# Side-chain swaps in a nanobody against an Omp19 domain protein

The starting design was a 115-residue nanobody directed at the alkaline proteinase inhibitor/outer membrane lipoprotein Omp19 domain-containing protein of Histidinibacterium lentulum. All structures and binding outcomes here were computed, and none was measured.

Target sequence: MAQPVAGAPPQGTAPAPASLQERLSGSRLDLREQGGDAEPMTMLLNADGTSQTSVAGLTLTARWQATGDQLCQTDVRFMGMPSDDPSPQCVRVAVSGDRITMTGPGSDGDPETMTGTITPL

Starting nanobody, numbered sequentially along the chain: QVQLQESGGGLVQAGGSLRLSCAASGSIKLSGVMTWYRQAPGKQREWVATMWPFWGRIYASSVEGRFTLSRDNAKNTVYLQMNSLKPEDTAVYYCNLRRRGAEYWGQGTQVTVSS

Computed backbone of the complex, before any changes:
């Protein structure tokens, strides 16, 4: 008489992160603008809510938060100069596996899109 | 080679508005870090605002709430909308692109704000 294999959850199914915040916390994003001509962008999204964004050898720092499908940065600092504006700077985010797509508003309604990868810090 | 050209400067009364434009020539898209600086006669160049991809728009405290950066991808142009202008905003305004370790400047556009 054969014993059944002990009941385990289906193989290959991992629970989805509970939120975008949880998915991106402690991650590095390596991004480039769709179309292949853009300067690469690297983002570090630290678990403590701080971030660093680097483009063209320049770095800004901020606080980050993800709510729903939006990734937002506040308290942005660049060249040692803080902004007094408390308004968050937000983009829409879609994640599929280790791939990420970020879409921000364009000035005339044309969205700008960057795509790339998510890796752990 | 990337060449940047500012336009939209002029004379305006205090409280007025101007929109500056920065366009790149050729086929190169404005996809690096774009910055506006200004320099009044006899003074050091002052950082005004920086546009990053997406994150995008950071302002010096002296212009926060009055100046707004925007981008028009179809025209490959970055704008600086300047509202509630003050005589202290009088300067030559320069746009700047940082890309692939190089720095590019436009020739500047004069903004004069009268009392």

CDR2 laid Trp52, Phe54 and Trp55 across largely hydrophobic strands of the target. Framework Trp47 rested on target Phe78 and Met81, while the CDR3 arginines at 99 and 100 reached an acidic target loop. Each candidate was built on the best design so far, called the reference, and compared with it.

## The aromatic loop and its surroundings

The first candidate put leucine in place of Trp55, which lay among target Met41, Met43, Gln73 and Val91, and leucine in place of Arg99, which formed a salt bridge with target Asp37. Predicted binding was about the same, and the start remained the reference. Leu55 touched target Thr53, Leu60 and Gln73, and Leu99 met Glu39. Neither original side chain appeared essential.

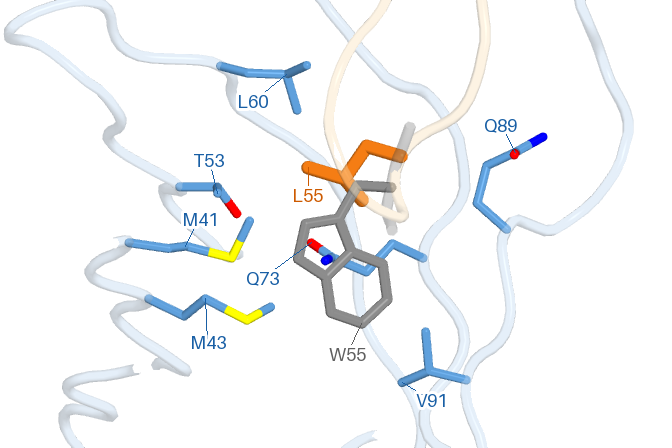
Leucine (orange) in place of Trp55 (gray), with target residues including Met41, Thr53 and Gln73 in blue. Throughout, dashed lines are the polar contacts of just the one model drawn; the description keeps to bonds found in a majority of the models.

Lysine was tried in place of Arg100, another salt-bridge partner of target Asp37. The swap was computed to be neutral and was set aside. Lysine kept both the bridge and a backbone hydrogen bond to target Glu39, as suits another long, positive side chain.

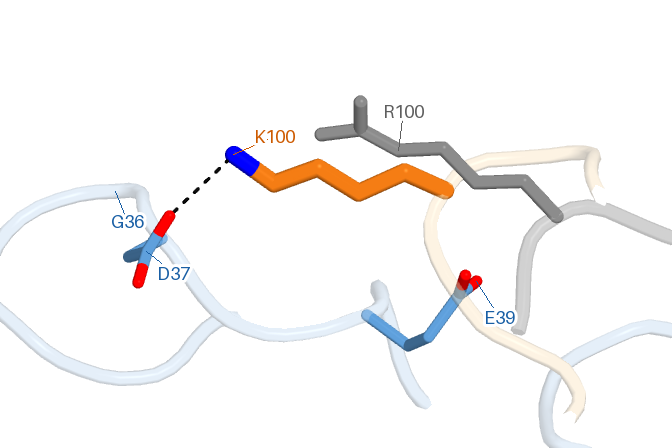
Lysine in place of Arg100, with target Asp37 and Glu39.

Valine came next, in place of Ser31, which grazed target Glu33, Ala38 and Glu39. No change in binding was predicted, so serine stayed. Valine only brushed target Glu112, probably burying too little surface to matter.

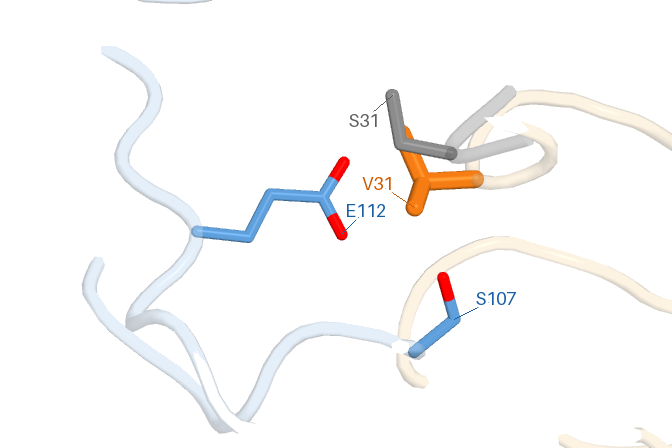
Valine in place of Ser31, with the old binder laid onto the new pose near target Ser107 and Glu112.

Aspartate in place of Phe54, which covered target Val91, Met102 and Met114, was paired with phenylalanine in place of Tyr59, which skimmed target Ser83. The complex was predicted to be about as stable, and neither swap was kept. Asp54 retained only target Met41, and Phe59 stayed peripheral. The contacts do not explain why losing so much packing was tolerated.

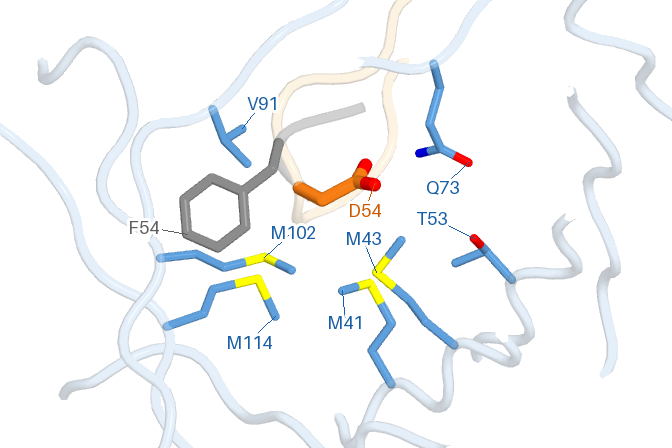
Aspartate in place of Phe54, with target Met41, Val91, Met102 and Met114.

Another candidate carried glutamate in place of the same Phe54 and lysine in place of Arg98, which leaned on target Leu58. It was predicted to weaken binding and was dropped. Its placement on the target was too uncertain to interpret. Since aspartate had been tolerated, negative charge at 54 was not a sufficient explanation.

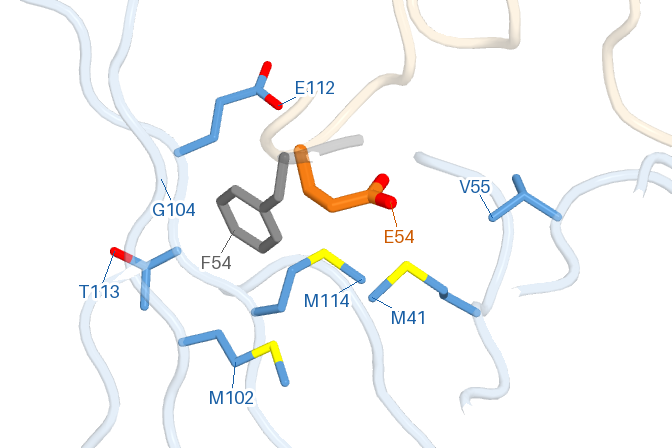
Glutamate in place of Phe54, with target Met102, Glu112 and Met114.

Tyrosine in place of Trp55, the neighbor of target Met41 and Met43, came with isoleucine in place of Arg100, the partner of target Asp37. Computed binding held steady, as did the reference. Tyr55 hydrogen-bonded to target Thr53 and Gln73. Ile100 lost the bridge but kept the backbone bond, and Arg99 gained a bridge to target Glu39, perhaps compensating.

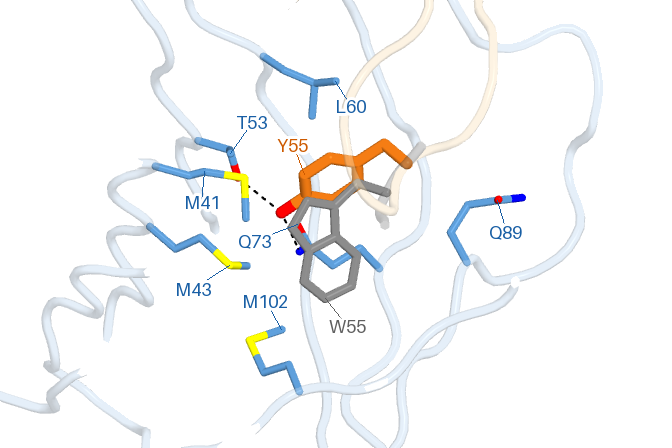
Tyrosine in place of Trp55, with target Thr53 and Gln73.

Histidine in place of Lys29, which lightly touched target Asp37, accompanied asparagine in place of Ile58, which sat against target Val76. The pair made little predicted difference and was not retained. The pose shifted, leaving His29 without a lasting contact and Asn58 against target Phe78, hydrogen-bonded to the Met81 backbone. Gains and losses may have canceled.

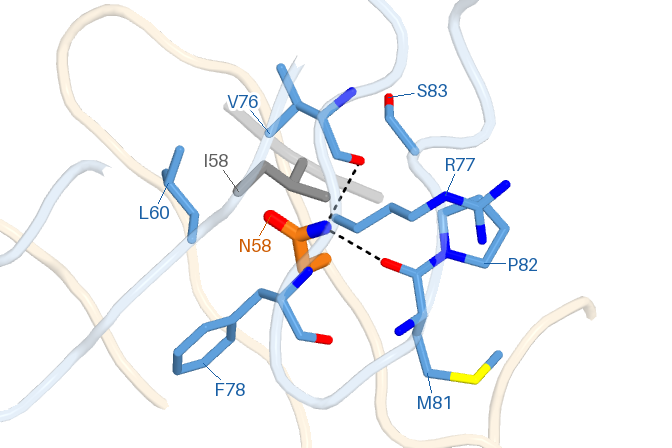
Asparagine in place of Ile58, with target Val76, Phe78 and Met81.

## The CDR1 edge and the Leu58–Phe78 patch

Proline went in place of Ser31 and asparagine in place of Gly32, both only glancing neighbors of target Glu39. Together they were predicted to strengthen binding, and this candidate became the reference. Pro31 made no persistent contact, and Asn32 brushed the acidic loop and Met114 of the target. Both swaps restrict backbone motion and may have steadied CDR1, though neither was tested alone.

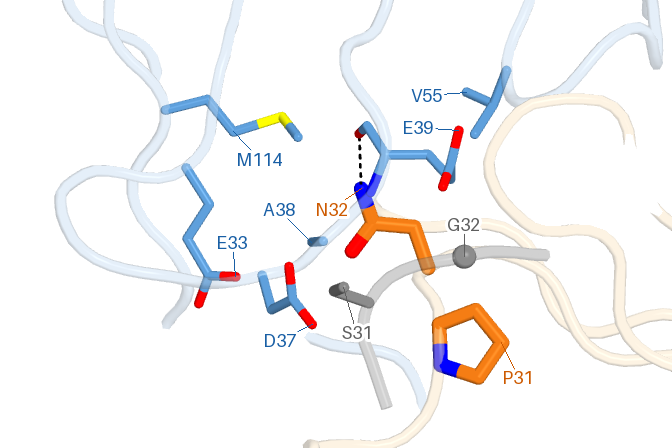
Proline in place of Ser31 and asparagine in place of Gly32, with target Glu33, Glu39 and Met114.

Methionine in place of Thr50, which touched target Phe78, was combined with leucine in place of Trp52, which spanned target Val55, Leu58, Thr59, Leu60 and Phe78. The combination was computed to be unfavorable and was discarded. Met50 reached target Leu58 and Phe78, but Leu52 held only Leu60. The smaller side chain probably could not cover a patch suited to a broad indole ring.

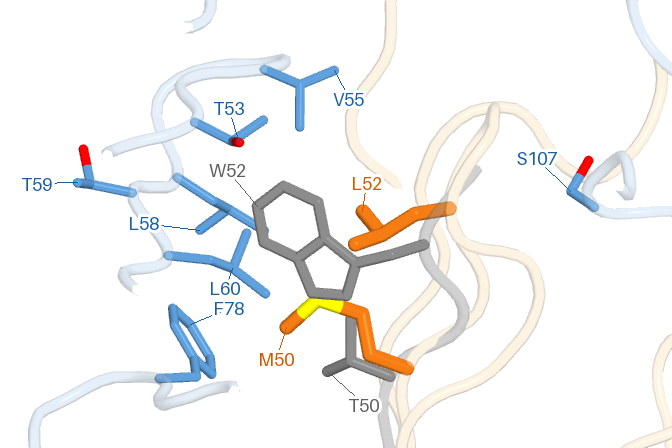
Methionine in place of Thr50 and leucine in place of Trp52, with target Leu58, Leu60 and Phe78.

Arginine was then tried in place of Asn32, which had only light contacts around target Glu33. Predicted binding stayed level, and asparagine remained. Arg32 formed salt bridges with target Glu33 and Glu112, but the cost of shedding water and ordering a flexible side chain may have offset them.

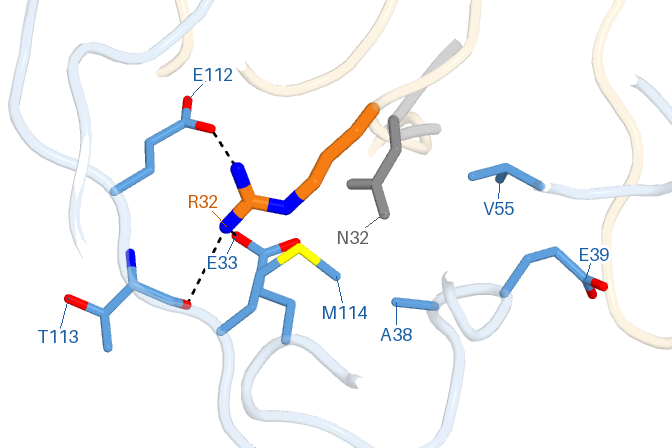
Arginine in place of Asn32, with target Glu33, Glu112 and Met114.

## CDR3 and the acidic loop

Asparagine in place of Arg98, which lay against target Leu58, was predicted to leave binding essentially unchanged and was not adopted. Asn98 touched target Ala56 instead, suggesting that this position did not need a positive charge.

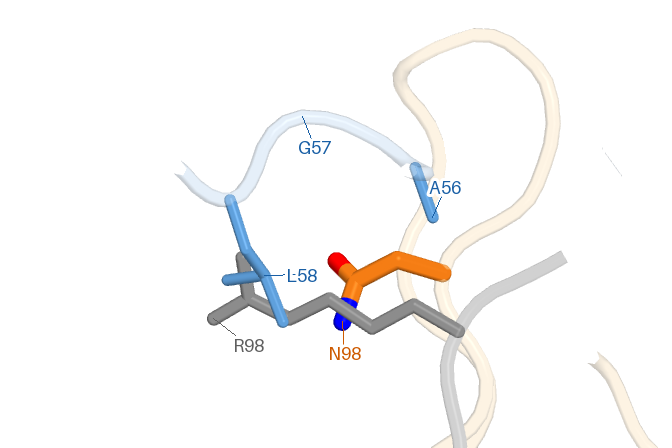
Asparagine in place of Arg98, with target Ala56 and Leu58.

Aspartate in place of Arg100, which bridged to target Asp37, was predicted to destabilize the complex, so arginine stayed. The backbone bond survived, but the new carboxylate sat close to target Glu39. Because the isoleucine candidate had tolerated losing the bridge, repulsion seemed the likelier cause.

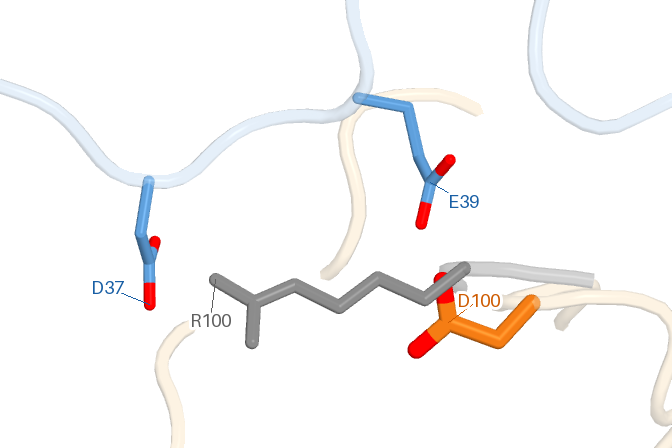
Aspartate in place of Arg100, with target Asp37 and Glu39.

## CDR2 from position 52 to 57

Asparagine went in place of Arg57, which had no consistent contact with the target. The swap was computed to be favorable and joined Pro31 and Asn32 in the reference. Asn57 made no consistent contact either, so the contacts leave the gain unexplained.

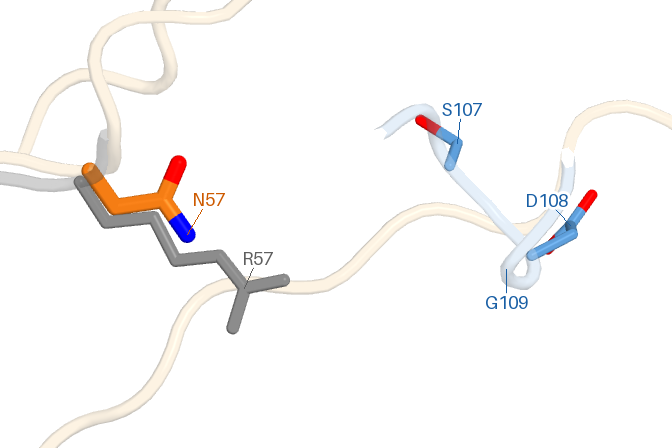
Asparagine in place of Arg57, with target Ser107, Asp108 and Gly109.

Glycine in place of Pro53, which touched target Met41, came with tryptophan in place of Phe54, which rested on target Val91, Met102, Gly104, Glu112 and Met114. This pair was predicted to stabilize the complex and was carried forward. Gly53 lost contact, while Trp54 kept the phenylalanine's partners, added target Thr103 and Pro105, and hydrogen-bonded to the Pro105 backbone. Glycine may have let the larger ring settle, but their contributions were not separated.

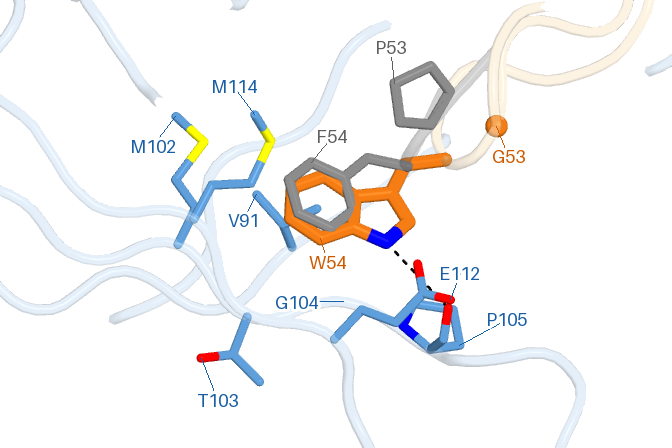
Glycine in place of Pro53 and tryptophan in place of Phe54, with target Val91, Met102, Pro105 and Met114.

Leucine in place of Trp52, still spread over the target's Leu58–Phe78 patch, was paired with asparagine in place of Gly101, whose backbone bonded to target Glu39. The candidate was predicted to weaken binding greatly, and the reference stood. Asn101 preserved the bond, but Leu52 again reached only target Leu60, pointing to lost packing as the probable cause.

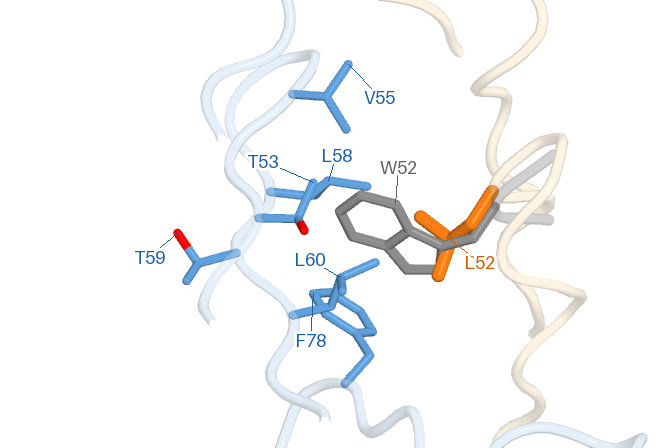
Leucine in place of Trp52, with target Val55, Leu58, Leu60 and Phe78.

Valine in place of that same Trp52 was tried with aspartate in place of Asn57, now grazing target Ser83 and Asp84. These swaps were computed to be strongly unfavorable and were dropped. Val52 touched only target Leu60, and Thr50 lost target Phe78. Asp57 also brought negative charge near target Asp84, but the recurring pattern implicated the missing tryptophan.

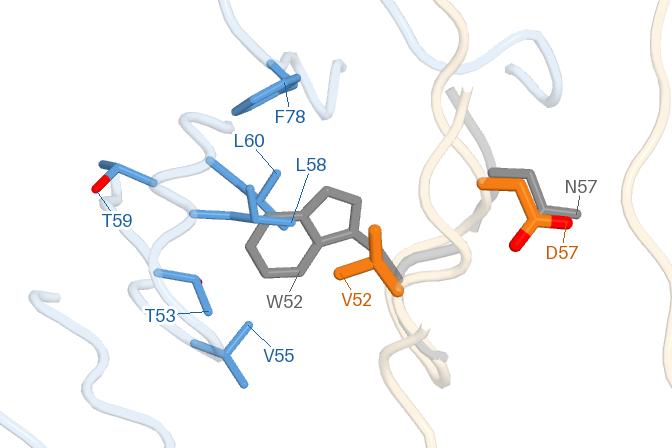
Valine in place of Trp52 and aspartate in place of Asn57, with target Leu58, Leu60 and Phe78.

## The interface as a whole

The best design carried Pro31, Asn32, Gly53, Trp54 and Asn57. It was predicted to bind far more strongly than the start, with a confidently modelled interface.

Final sequence: QVQLQESGGGLVQAGGSLRLSCAASGSIKLPNVMTWYRQAPGKQREWVATMWGWWGNIYASSVEGRFTLSRDNAKNTVYLQMNSLKPEDTAVYYCNLRRRGAEYWGQGTQVTVSS

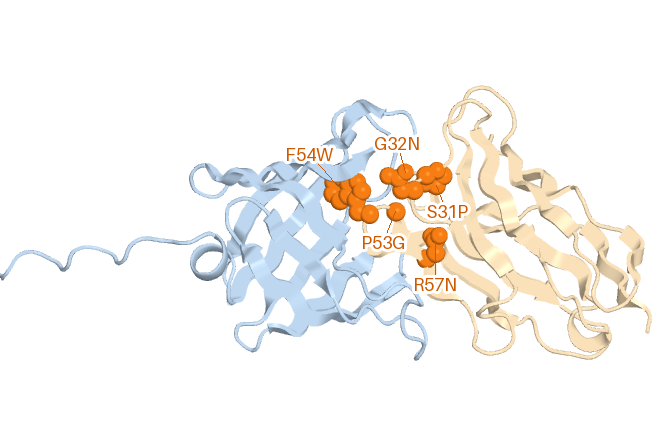
The whole final complex, with the target pale blue, the binder pale orange and the side chains that differ from the start as orange spheres.

For this target, the predictions favor broad aromatic coverage from CDR2. Binder Trp52 covered the target's Val55, Leu58, Leu60 and Phe78, supported by Trp47, Thr50 and Ile58 around Phe78. Tryptophan at 54, together with Gly53, suited the target surface from Val91 to Pro105 and Met114. Binder position 55 was more permissive, accepting leucine or tyrosine in paired swaps.

At the edges, the predictions favor the Pro31–Asn32 pair and asparagine over arginine at 57, though extra salt bridges from position 32 brought no computed benefit. Facing target Asp37 and Glu39, binder position 100 accepted a positive side chain or, in a paired swap, an uncharged one. They argue against an acidic residue there and against a smaller aliphatic residue at 52, since every candidate lacking Trp52 was predicted to bind more weakly, although each carried a second swap.